# Nanobody substitutions at a strand and helix site on a PC4 domain protein

A binder at this site had to accommodate charged glutamates, exposed backbone groups and hydrophobic side chains within one surface, spread over several strands and a helix. Burying polar groups costs energy unless they find new partners, while hydrophobic groups call for a close fit in shape. The target was a transcriptional coactivator p15 (PC4) C-terminal domain-containing protein, and the binder was a nanobody (VHH). All structures and binding outcomes here came from a model, and none was measured.

Target sequence: MKEEFSYEILEEVAVLSENARGWRKELNLISWNGRPPKFDLREWAPDHEKMGKGITLTNEEFAELSKTIKSM

Starting nanobody: QLQLVESGGGLVQAGGSMRLSCAASGTFIILSMGWHRQAPGKQRELVARINAQYTKYDDSVKGRFTISRDNTKNTVYLQMNSLKVEDTAVYYCAAAALDDGGSYDLYEYWGQGTQVTVSS

Predicted structure:
Amino acid sequence: MKEEFSYEILEEVAVLSENARGWRKELNLISWNGRPPKFDLREWAPDHEKMGKGITLTNEEFAELSKTIKSM
Amino acid sequence: QLQLVESGGGLVQAGGSMRLSCAASGTFIILSMGWHRQAPGKQRELVARINAQYTKYDDSVKGRFTISRDNTKNTVYLQMNSLKVEDTAVYYCAAAALDDGGSYDLYEYWGQGTQVTVSS
């Protein structure tokens, strides 16, 4: 049985950019379908009314990204 | 293990001010830090939270409480002004942090709590 898709933004981490239409590219911590949260880099309409394209990172992937950035 | 060390707290008269601080120690990726409080007979509730770009306040403390970070970081402060009897609670420092050592678990870490008592 397919259940309804759900998500919850548990932590708003950063806004990386905003375009002229008010869409923001954001980094957030999101629980997908009630599962443990993951980091999510994604475009969002104003007030998070619509989810745009993005990519989800595991906690390990995010930690490696953070380590890489800190060493630049 | 991330450790949160709280300081401040105690007894204060209504209308007074008090400053809480919380220092985080350990090697973690800390996403956010802040304060929750629990009054007798009530559930623990958010007071204020701060991360790299955002601050958030419970409506009951807006304009009276200010959360801030030390720019060298891992330390947050809660300045509490115009205190009311209903602000009486145990105040807990909290941090959302990622253990980047081996488990990569993301946890909410809590301090031991400090009592704030506002007398009329």
């Amino acid at each position: 049985m397919k259940e309804e898709f759900s998500y919850e933004i548990l932590e708003e981490v950063a806004v990386l950019s905003e375009n002229a239409r008010g869409w923001r590219k954001e980094l957030n911590l999101i629980s997908w379908n009630g599962r443990p949260p993951k980091f999510d880099l994604r475009e969002w309409a104003p007030d998070h009314e619509k989810m745009g394209k993005g990519i989800t990172l595991t906690n390990e992937e995010f930690a490696e990204l953070s380590k890489t950035i800190k060493s630049m | 293990q991330l450790q949160l060390v709280e300081s401040g707290g105690g007894l204060v008269q209504a209308g007074g001010s008090m400053r809480l601080s919380c220092a985080a120690s350990g090697t973690f990726i800390i996403l956010s830090m802040g304060w929750h409080r629990q009054a007798p007979g009530k559930q623990r509730e958010l007071v204020a939270r701060i991360n790299a770009q955002y601050t958030k306040y419970d409506d009951s403390v807006k304009g009276r409480f200010t959360i801030s970070r030390d720019n060298t970081k891992n330390t947050v402060y809660l300045q509490m002004n115009s205190l009311k009897v209903e602000d009486t609670a145990v105040y807990y420092c909290a941090a959302a942090a990622l253990d980047d050592g081996g488990s990569y678990d993301l946890y909410e870490y809590w301090g031991q709590g400090t009592q704030v008592t506002v007398s009329s």

Residues were numbered sequentially along each chain, not by an antibody scheme. At the start, all three binding loops met the target. In CDR1, Ile29 lay against target Ala63, Leu31 touched target Phe39, and Ser32 hydrogen-bonded to target Glu11. CDR2 ran along the target strand from Glu11 to Val15, while CDR3 reached the target's helix and its Leu29. Each step was made on the best design so far, called the working design, and compared with it.

## Loop contacts with the strands and helix

Step 1 changed Gln53 to Phe in CDR2, and predicted affinity decreased. The glutamine had rested against target Ala14 and hydrogen-bonded to the backbone of target Val15. A phenyl ring cannot make that bond, which may have mattered, but the variant could not be placed reliably on the target.

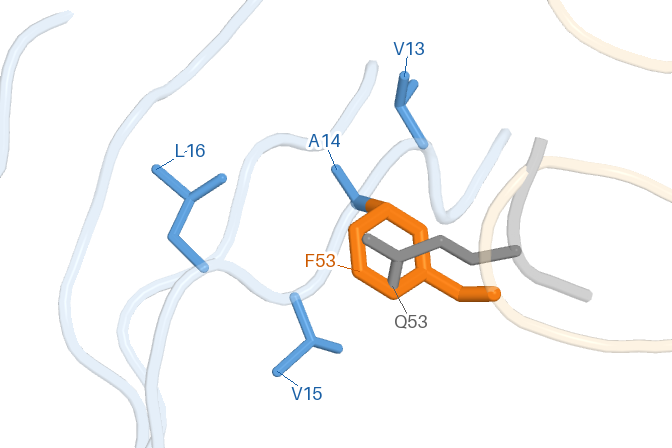
Binder Gln53 to Phe, with the old side chain in gray, the new one in orange, and target Val13, Ala14, Val15 and Leu16 in blue. Each close-up shows one of several predicted models, with close polar atoms joined by dashes; the text follows the consensus of the predictions, so the two can differ.

In step 2, Ile29 to Tyr in CDR1 was predicted to be deleterious. Isoleucine had made a nonpolar contact with Ala63 on the target helix. The tyrosine variant gave no dependable bound structure, so crowding by the larger ring remained only a possible explanation.

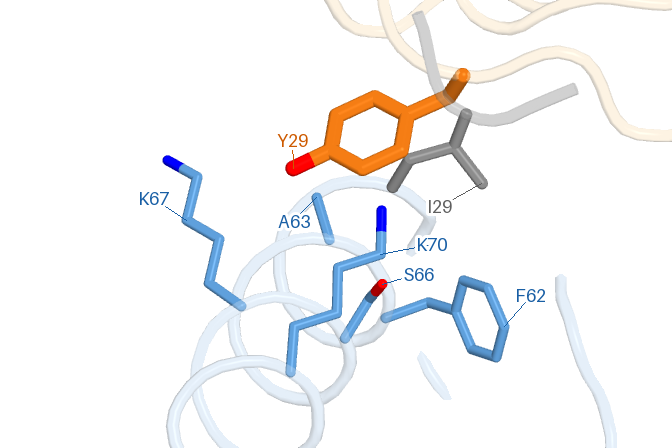
Binder Ile29 to Tyr beside target Phe62, Ala63, Ser66, Lys67 and Lys70.

Step 3, Leu98 to Tyr in CDR3, gave a variant predicted to bind more weakly. Leucine had sat against Asn59 and Ala63 of the target helix. A long, rigid phenol may have fitted there less well, although the modelled complex was too uncertain to show its contacts.

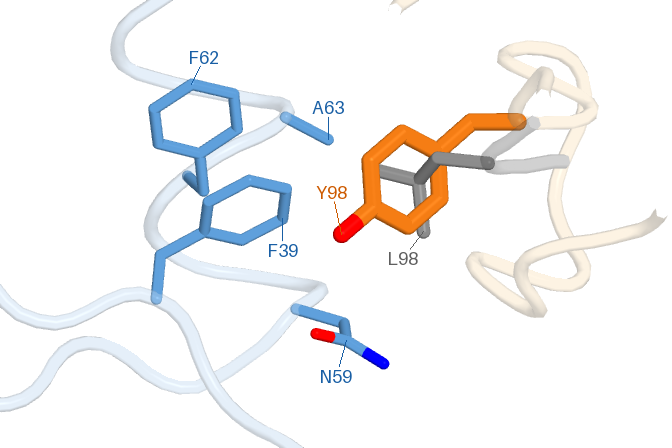
Binder Leu98 to Tyr among target Phe39, Asn59, Phe62 and Ala63.

With Asn51 to Lys in CDR2, step 4 decreased predicted affinity. Asparagine had hydrogen-bonded to target Glu11 and the backbone of target Glu12. Lysine offered a charge complementary to these glutamates, yet no trustworthy binding arrangement emerged. The reach and geometry of the short amide perhaps mattered more than charge.

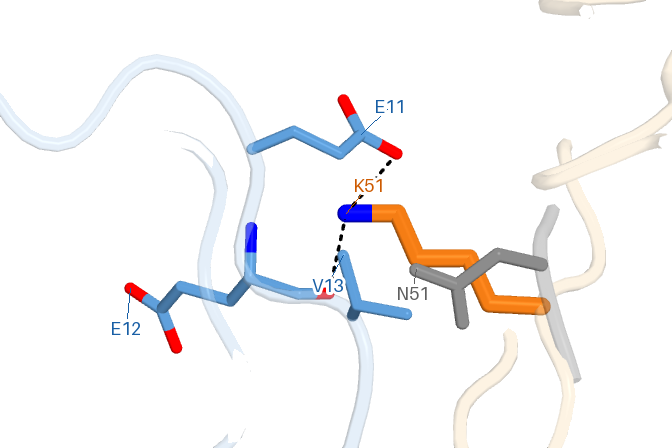
Binder Asn51 to Lys facing target Glu11, Glu12 and Val13.

## The strand from Glu11 to Val15 and its surroundings

Step 5 changed Tyr54 to Phe in CDR2, and predicted affinity increased. Tyrosine had lain on target Glu12 and Val13; phenylalanine kept those contacts and also reached target Ala14. The hydroxyl had made no hydrogen bond to the target, so removing it plausibly made the ring easier to bury. Phe54 entered the working design.

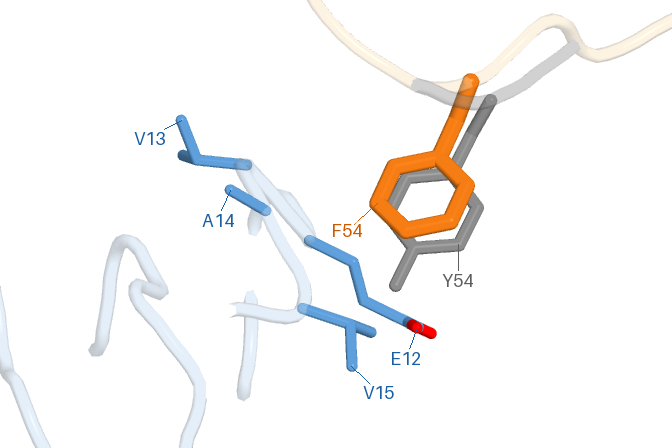
Binder Tyr54 to Phe along target Glu12, Val13, Ala14 and Val15.

Gln53 to Met, in step 6, was predicted to be deleterious. Methionine touched target Ala14 and Val15 but lacked glutamine's hydrogen bond to the Val15 backbone. Since the side chains are similar in length, this suggested that nonpolar contact could not replace the bond.

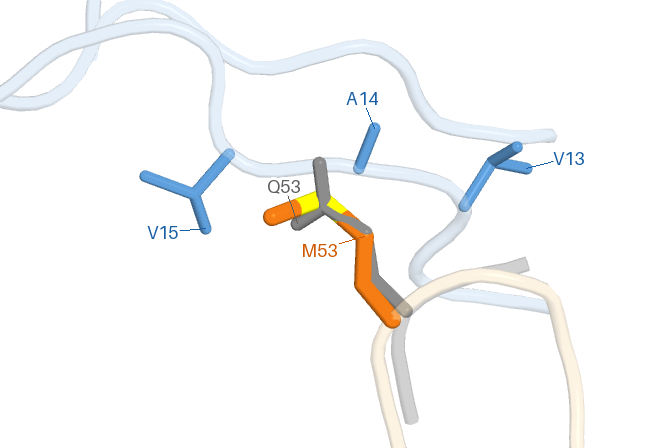
Binder Gln53 to Met next to target Val13, Ala14 and Val15.

Step 7 combined Ile29 to Asn and Leu31 to Asn in CDR1, and the variant was predicted to bind more weakly. Asn29 only grazed the target helix where isoleucine had met Ala63. Leu31 had by then contacted target Glu11, Val13 and Phe39; Asn31 retained Phe39 and hydrogen-bonded to Glu11, while binder Ser32 lost its own bond to that glutamate. Reduced hydrophobic contact was a likely cost, though neither substitution was isolated.

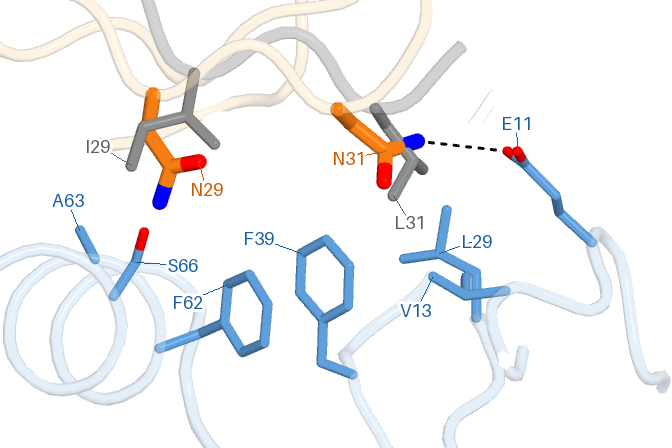
Binder Leu31 to Asn and Ile29 to Asn, with target Glu11, Val13, Leu29, Phe39, Phe62, Ala63 and Ser66.

Step 8 paired Phe54 to Leu in CDR2 with Leu106 to Phe in CDR3. Predicted affinity decreased. Leu54 touched target Val15 instead of the stretch from Glu12 to Ala14, while Phe106 stayed on target Leu29. Binder Asn51 lost its bond to target Glu11 and engaged target Val13, including its backbone, and binder Leu98 exchanged target Ala63 for Phe39. These scattered changes could not be assigned to either substitution.

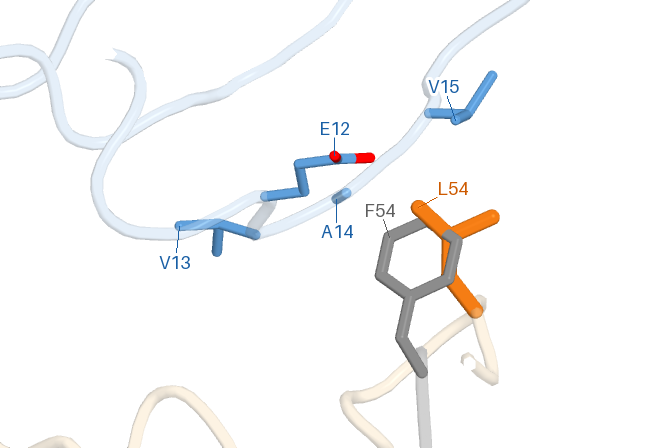
Binder Phe54 to Leu against target Glu12, Val13, Ala14 and Val15.

In step 9, Ile29 to Asn together with Gln53 to His was predicted to be deleterious. Asn29 made no lasting contact, and His53 kept target Ala14 without the bond to Val15. The nanobody shifted, bringing its Leu98 onto target Phe39 and its Tyr104 onto target Phe39 and Phe62. Meanwhile binder Leu31, Asn51 and Phe54 lost their respective contacts with target Phe39, Glu11 and Val13. The gains in CDR3 apparently did not cover the losses in the other loops.

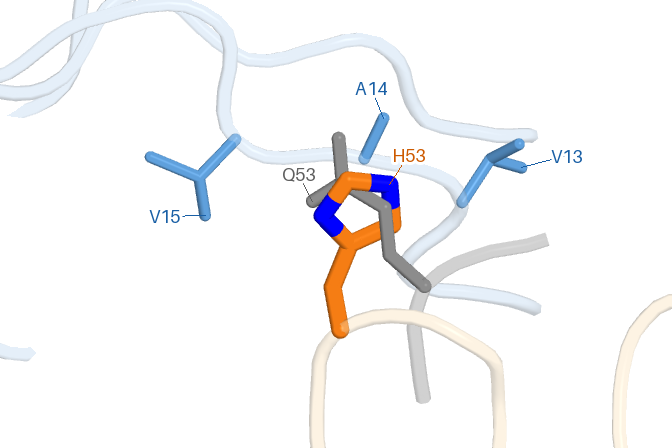
Binder Gln53 to His near target Val13, Ala14 and Val15.

## CDR3 between the helix and Glu11

Step 10 introduced Asp100 to Val and Leu106 to Val in CDR3, giving a variant predicted to bind more tightly. Both were carried forward. Asp100 had only skimmed target Ala63 and Lys67, Val100 was similarly marginal at Ala63, and Val106 still met target Leu29. Binder Ile29 gained target Phe62, but binder Asn51 lost its bond to target Glu11, and binder Phe54 and Tyr104 lost packing against target Val13 and Asn59, respectively. The contacts did not clearly explain the gain or reveal which valine supplied it.

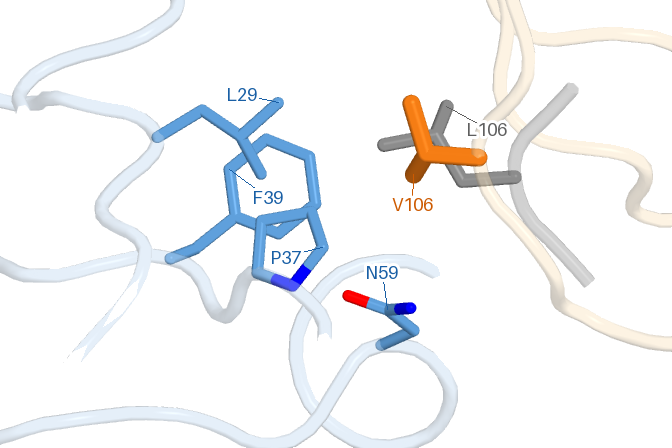
Binder Leu106 to Val with target Leu29, Pro37, Phe39 and Asn59.

Tyr104 to Asn in CDR3, step 11, decreased predicted affinity. The binder's backbone hydrogen bond to target Asn59 survived, as did contact with target Glu60, but the shorter side chain no longer reached target Ala63. The ring's broader coverage of the helix therefore seemed useful.

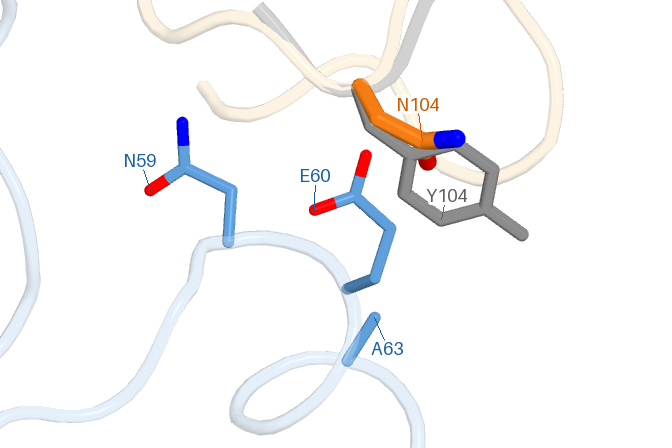
Binder Tyr104 to Asn beside target Asn59, Glu60 and Ala63.

Step 12 changed Ala96 to Leu in CDR3 and was predicted to be beneficial. Both side chains lay against target Glu11. With leucine present, binder Asn51 regained its hydrogen bond to that glutamate, while binder Leu31 ceased to touch it. The larger side chain may have covered more of the glutamate's nonpolar stem and helped position its carboxylate. Leu96 joined the working design.

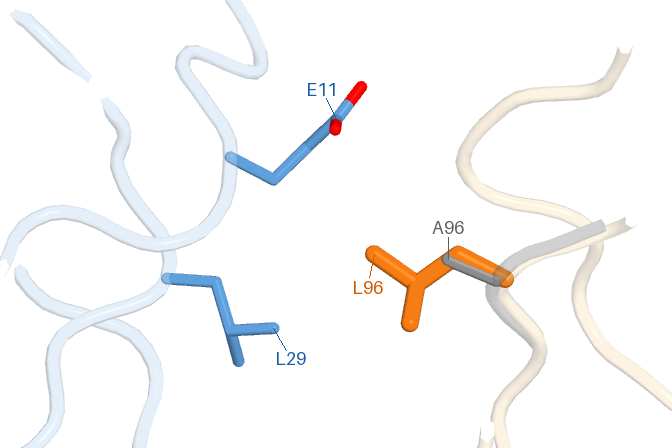
Binder Ala96 to Leu next to target Glu11 and Leu29.

After Tyr104 to Pro in step 13, the nanobody was predicted to bind more weakly. Proline touched target Asn59 and Glu60 but lost the Ala63 contact and the backbone hydrogen bond to Asn59. Proline lacks an amide hydrogen and restricts backbone shape, either of which could have broken that bond. Binder Leu98 picked up target Ala63, apparently without making up the difference.

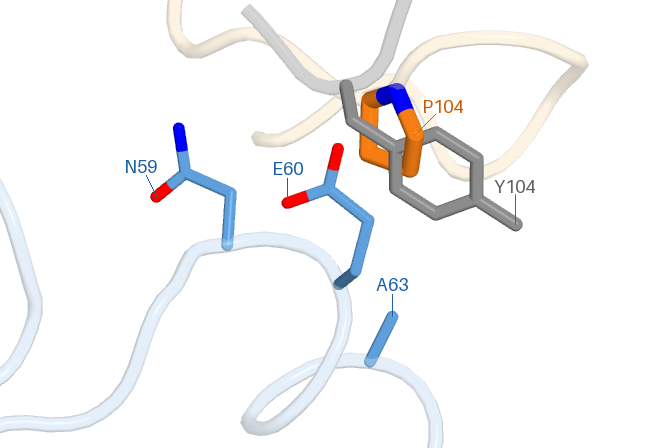
Binder Tyr104 to Pro facing target Asn59, Glu60 and Ala63.

## The strand surface around Glu11, Val15 and Leu29

Step 14 combined Gln53 to Leu in CDR2 with Val106 to Gln in CDR3, and predicted affinity decreased sharply. No reliable complex was obtained, leaving the new contacts unknown. The pair removed the amide that had bonded to target Val15 and put a polar group where valine had met target Leu29. Either mismatch, or both, could have contributed.

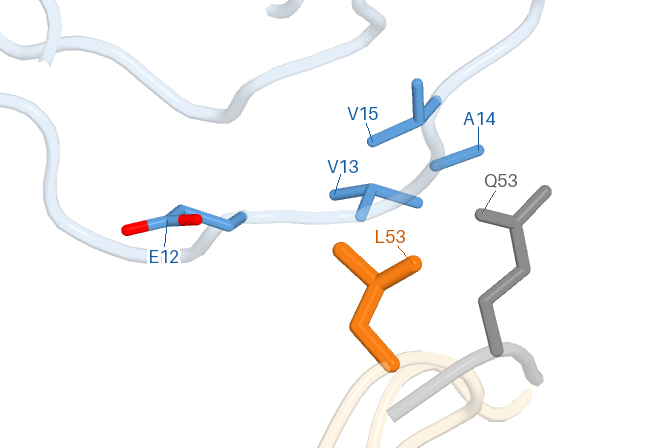
Binder Gln53 to Leu along target Glu12, Val13, Ala14 and Val15.

In step 15, Leu96 to Arg was predicted to be neutral. Where leucine had simply rested on target Glu11, arginine formed a salt bridge with it, touched target Leu10 and hydrogen-bonded to the Leu10 backbone. Binder Leu31 also regained contact with target Glu11. The cost of dehydrating and ordering a flexible, charged side chain may have offset these additions. The working design kept Leu96.

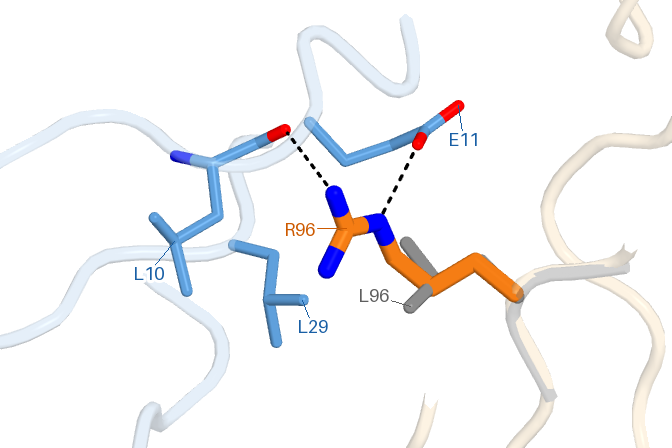
Binder Leu96 to Arg with target Leu10, Glu11 and Leu29.

## The helix face and the strand beside CDR2

Step 16, Ile29 to Phe in CDR1, decreased predicted affinity. Isoleucine had lain against target Phe62 and Ala63, whereas phenylalanine met Phe62 and Ser66, farther along the helix. Hydrophobicity alone seemed insufficient, and the branched shape of isoleucine probably suited the surface near Ala63 better.

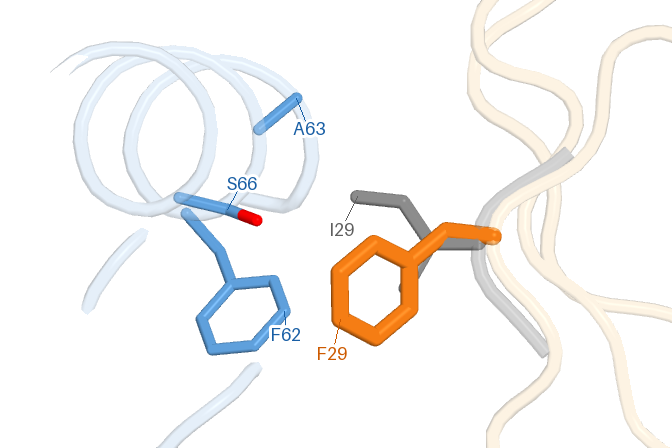
Binder Ile29 to Phe against target Phe62, Ala63 and Ser66.

Phe54 to Tyr and Tyr104 to Gly, made together in step 17, were predicted to be deleterious. Phe54 had by this stage rested on target Glu12 and Val15; Tyr54 instead touched and hydrogen-bonded to target Glu11. Gly104 preserved the backbone bond to target Asn59 but had no side chain to cover Glu60 and Ala63. Earlier single substitutions suggested a cost at both positions, although their shares were unresolved.

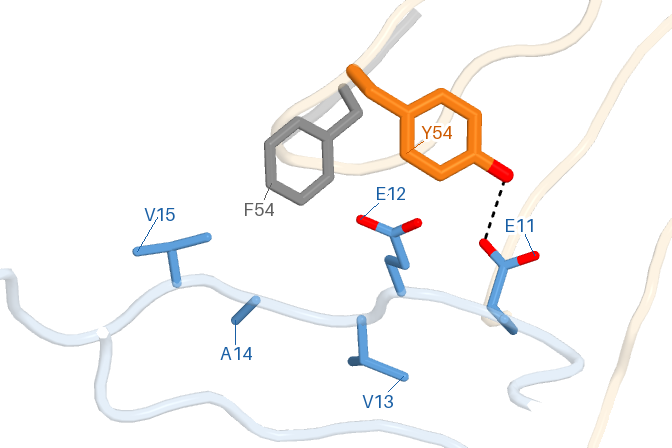
Binder Phe54 to Tyr beside target residues Glu11 through Val15.

Step 18 brought together Leu31 to Pro in CDR1 and Gln53 to Tyr in CDR2, and the variant was predicted to bind far more weakly. Pro31 still touched target Phe39, but binder Leu98 lost its contact with that ring. Tyr53 lay on target Ala14 and Val15 without the backbone hydrogen bond. That missing bond and a proline constraint on CDR1 were both plausible contributors.

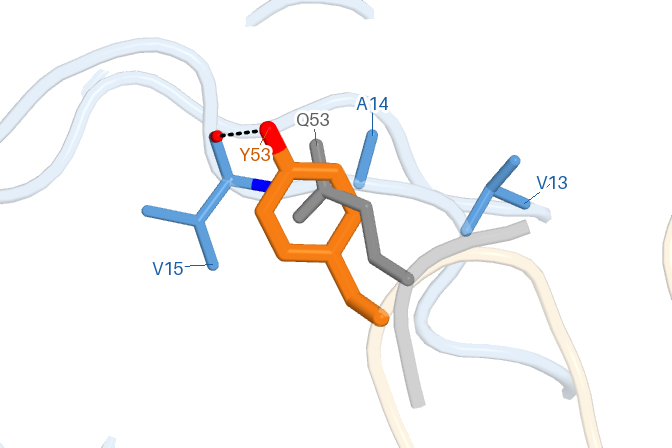
Binder Gln53 to Tyr near target Val13, Ala14 and Val15.

Step 19 changed Ile29 to Gly, and predicted affinity decreased. Glycine kept no persistent contact where isoleucine had met target Phe62 and Ala63, and binder Leu98 came away from target Phe39. Removing the side chain probably loosened the packing across this hydrophobic patch.

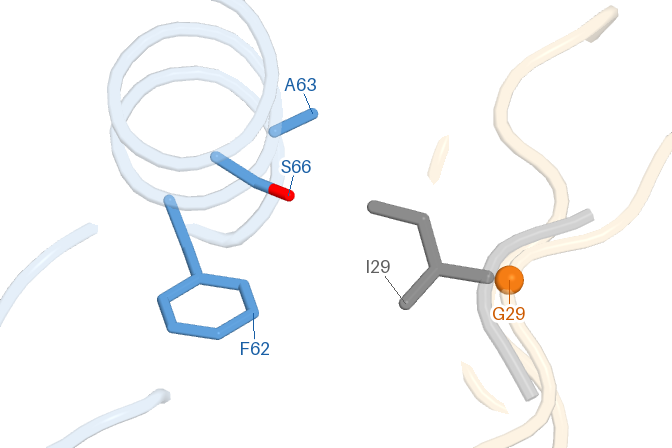
Binder Ile29 to Gly facing target Phe62, Ala63 and Ser66.

## The interface as a whole

The best variant in the series was the working design from step 12, carrying Tyr54 to Phe, Ala96 to Leu, Asp100 to Val and Leu106 to Val. It was predicted to bind far more tightly than the start, and its interface was modelled with moderate confidence.

Final nanobody: QLQLVESGGGLVQAGGSMRLSCAASGTFIILSMGWHRQAPGKQRELVARINAQFTKYDDSVKGRFTISRDNTKNTVYLQMNSLKVEDTAVYYCAALALDVGGSYDVYEYWGQGTQVTVSS

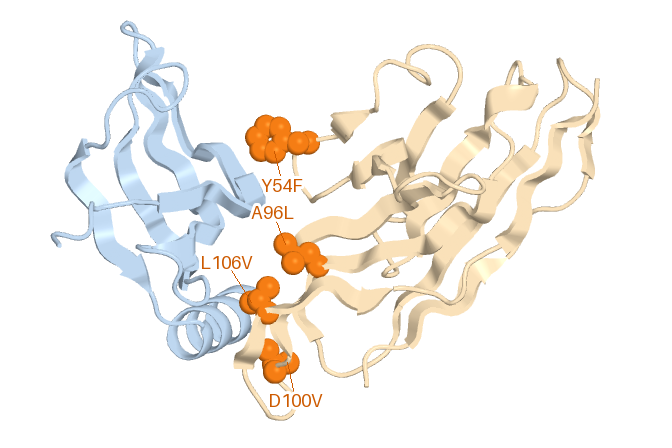
The whole final complex, with the target in pale blue, the binder in pale orange, and side chains that differ from the start as orange spheres.

Along the target strand, the predictions favored neutral hydrogen-bonding side chains on the binder: Gln53 for the backbone of target Val15, and Asn51 for target Glu11 and the Glu12 backbone. Binder Ser32 also bonded to target Glu11 but was never varied. Beside these, the predictions preferred phenylalanine to tyrosine at binder position 54 and a side chain longer than alanine at position 96, where leucine and arginine fared about equally.

Around the target's helix and Phe39, the predictions favored aliphatic side chains at binder Ile29 and Leu98, with the ring of Tyr104 covering target Glu60 and Ala63. Support for binder Leu31 on target Phe39, binder Val106 on target Leu29 and the peripheral binder Val100 was less direct, because those positions changed only in pairs.

The predictions disfavored replacing the binder's Gln53 amide, putting lysine at position 51, placing aromatic rings at 29 or 98, and shrinking the side chains at 29 or 104. Overall, they favored a binder that met the strand's polar groups with well-placed amides and covered the neighboring surface with hydrophobic side chains of matching size.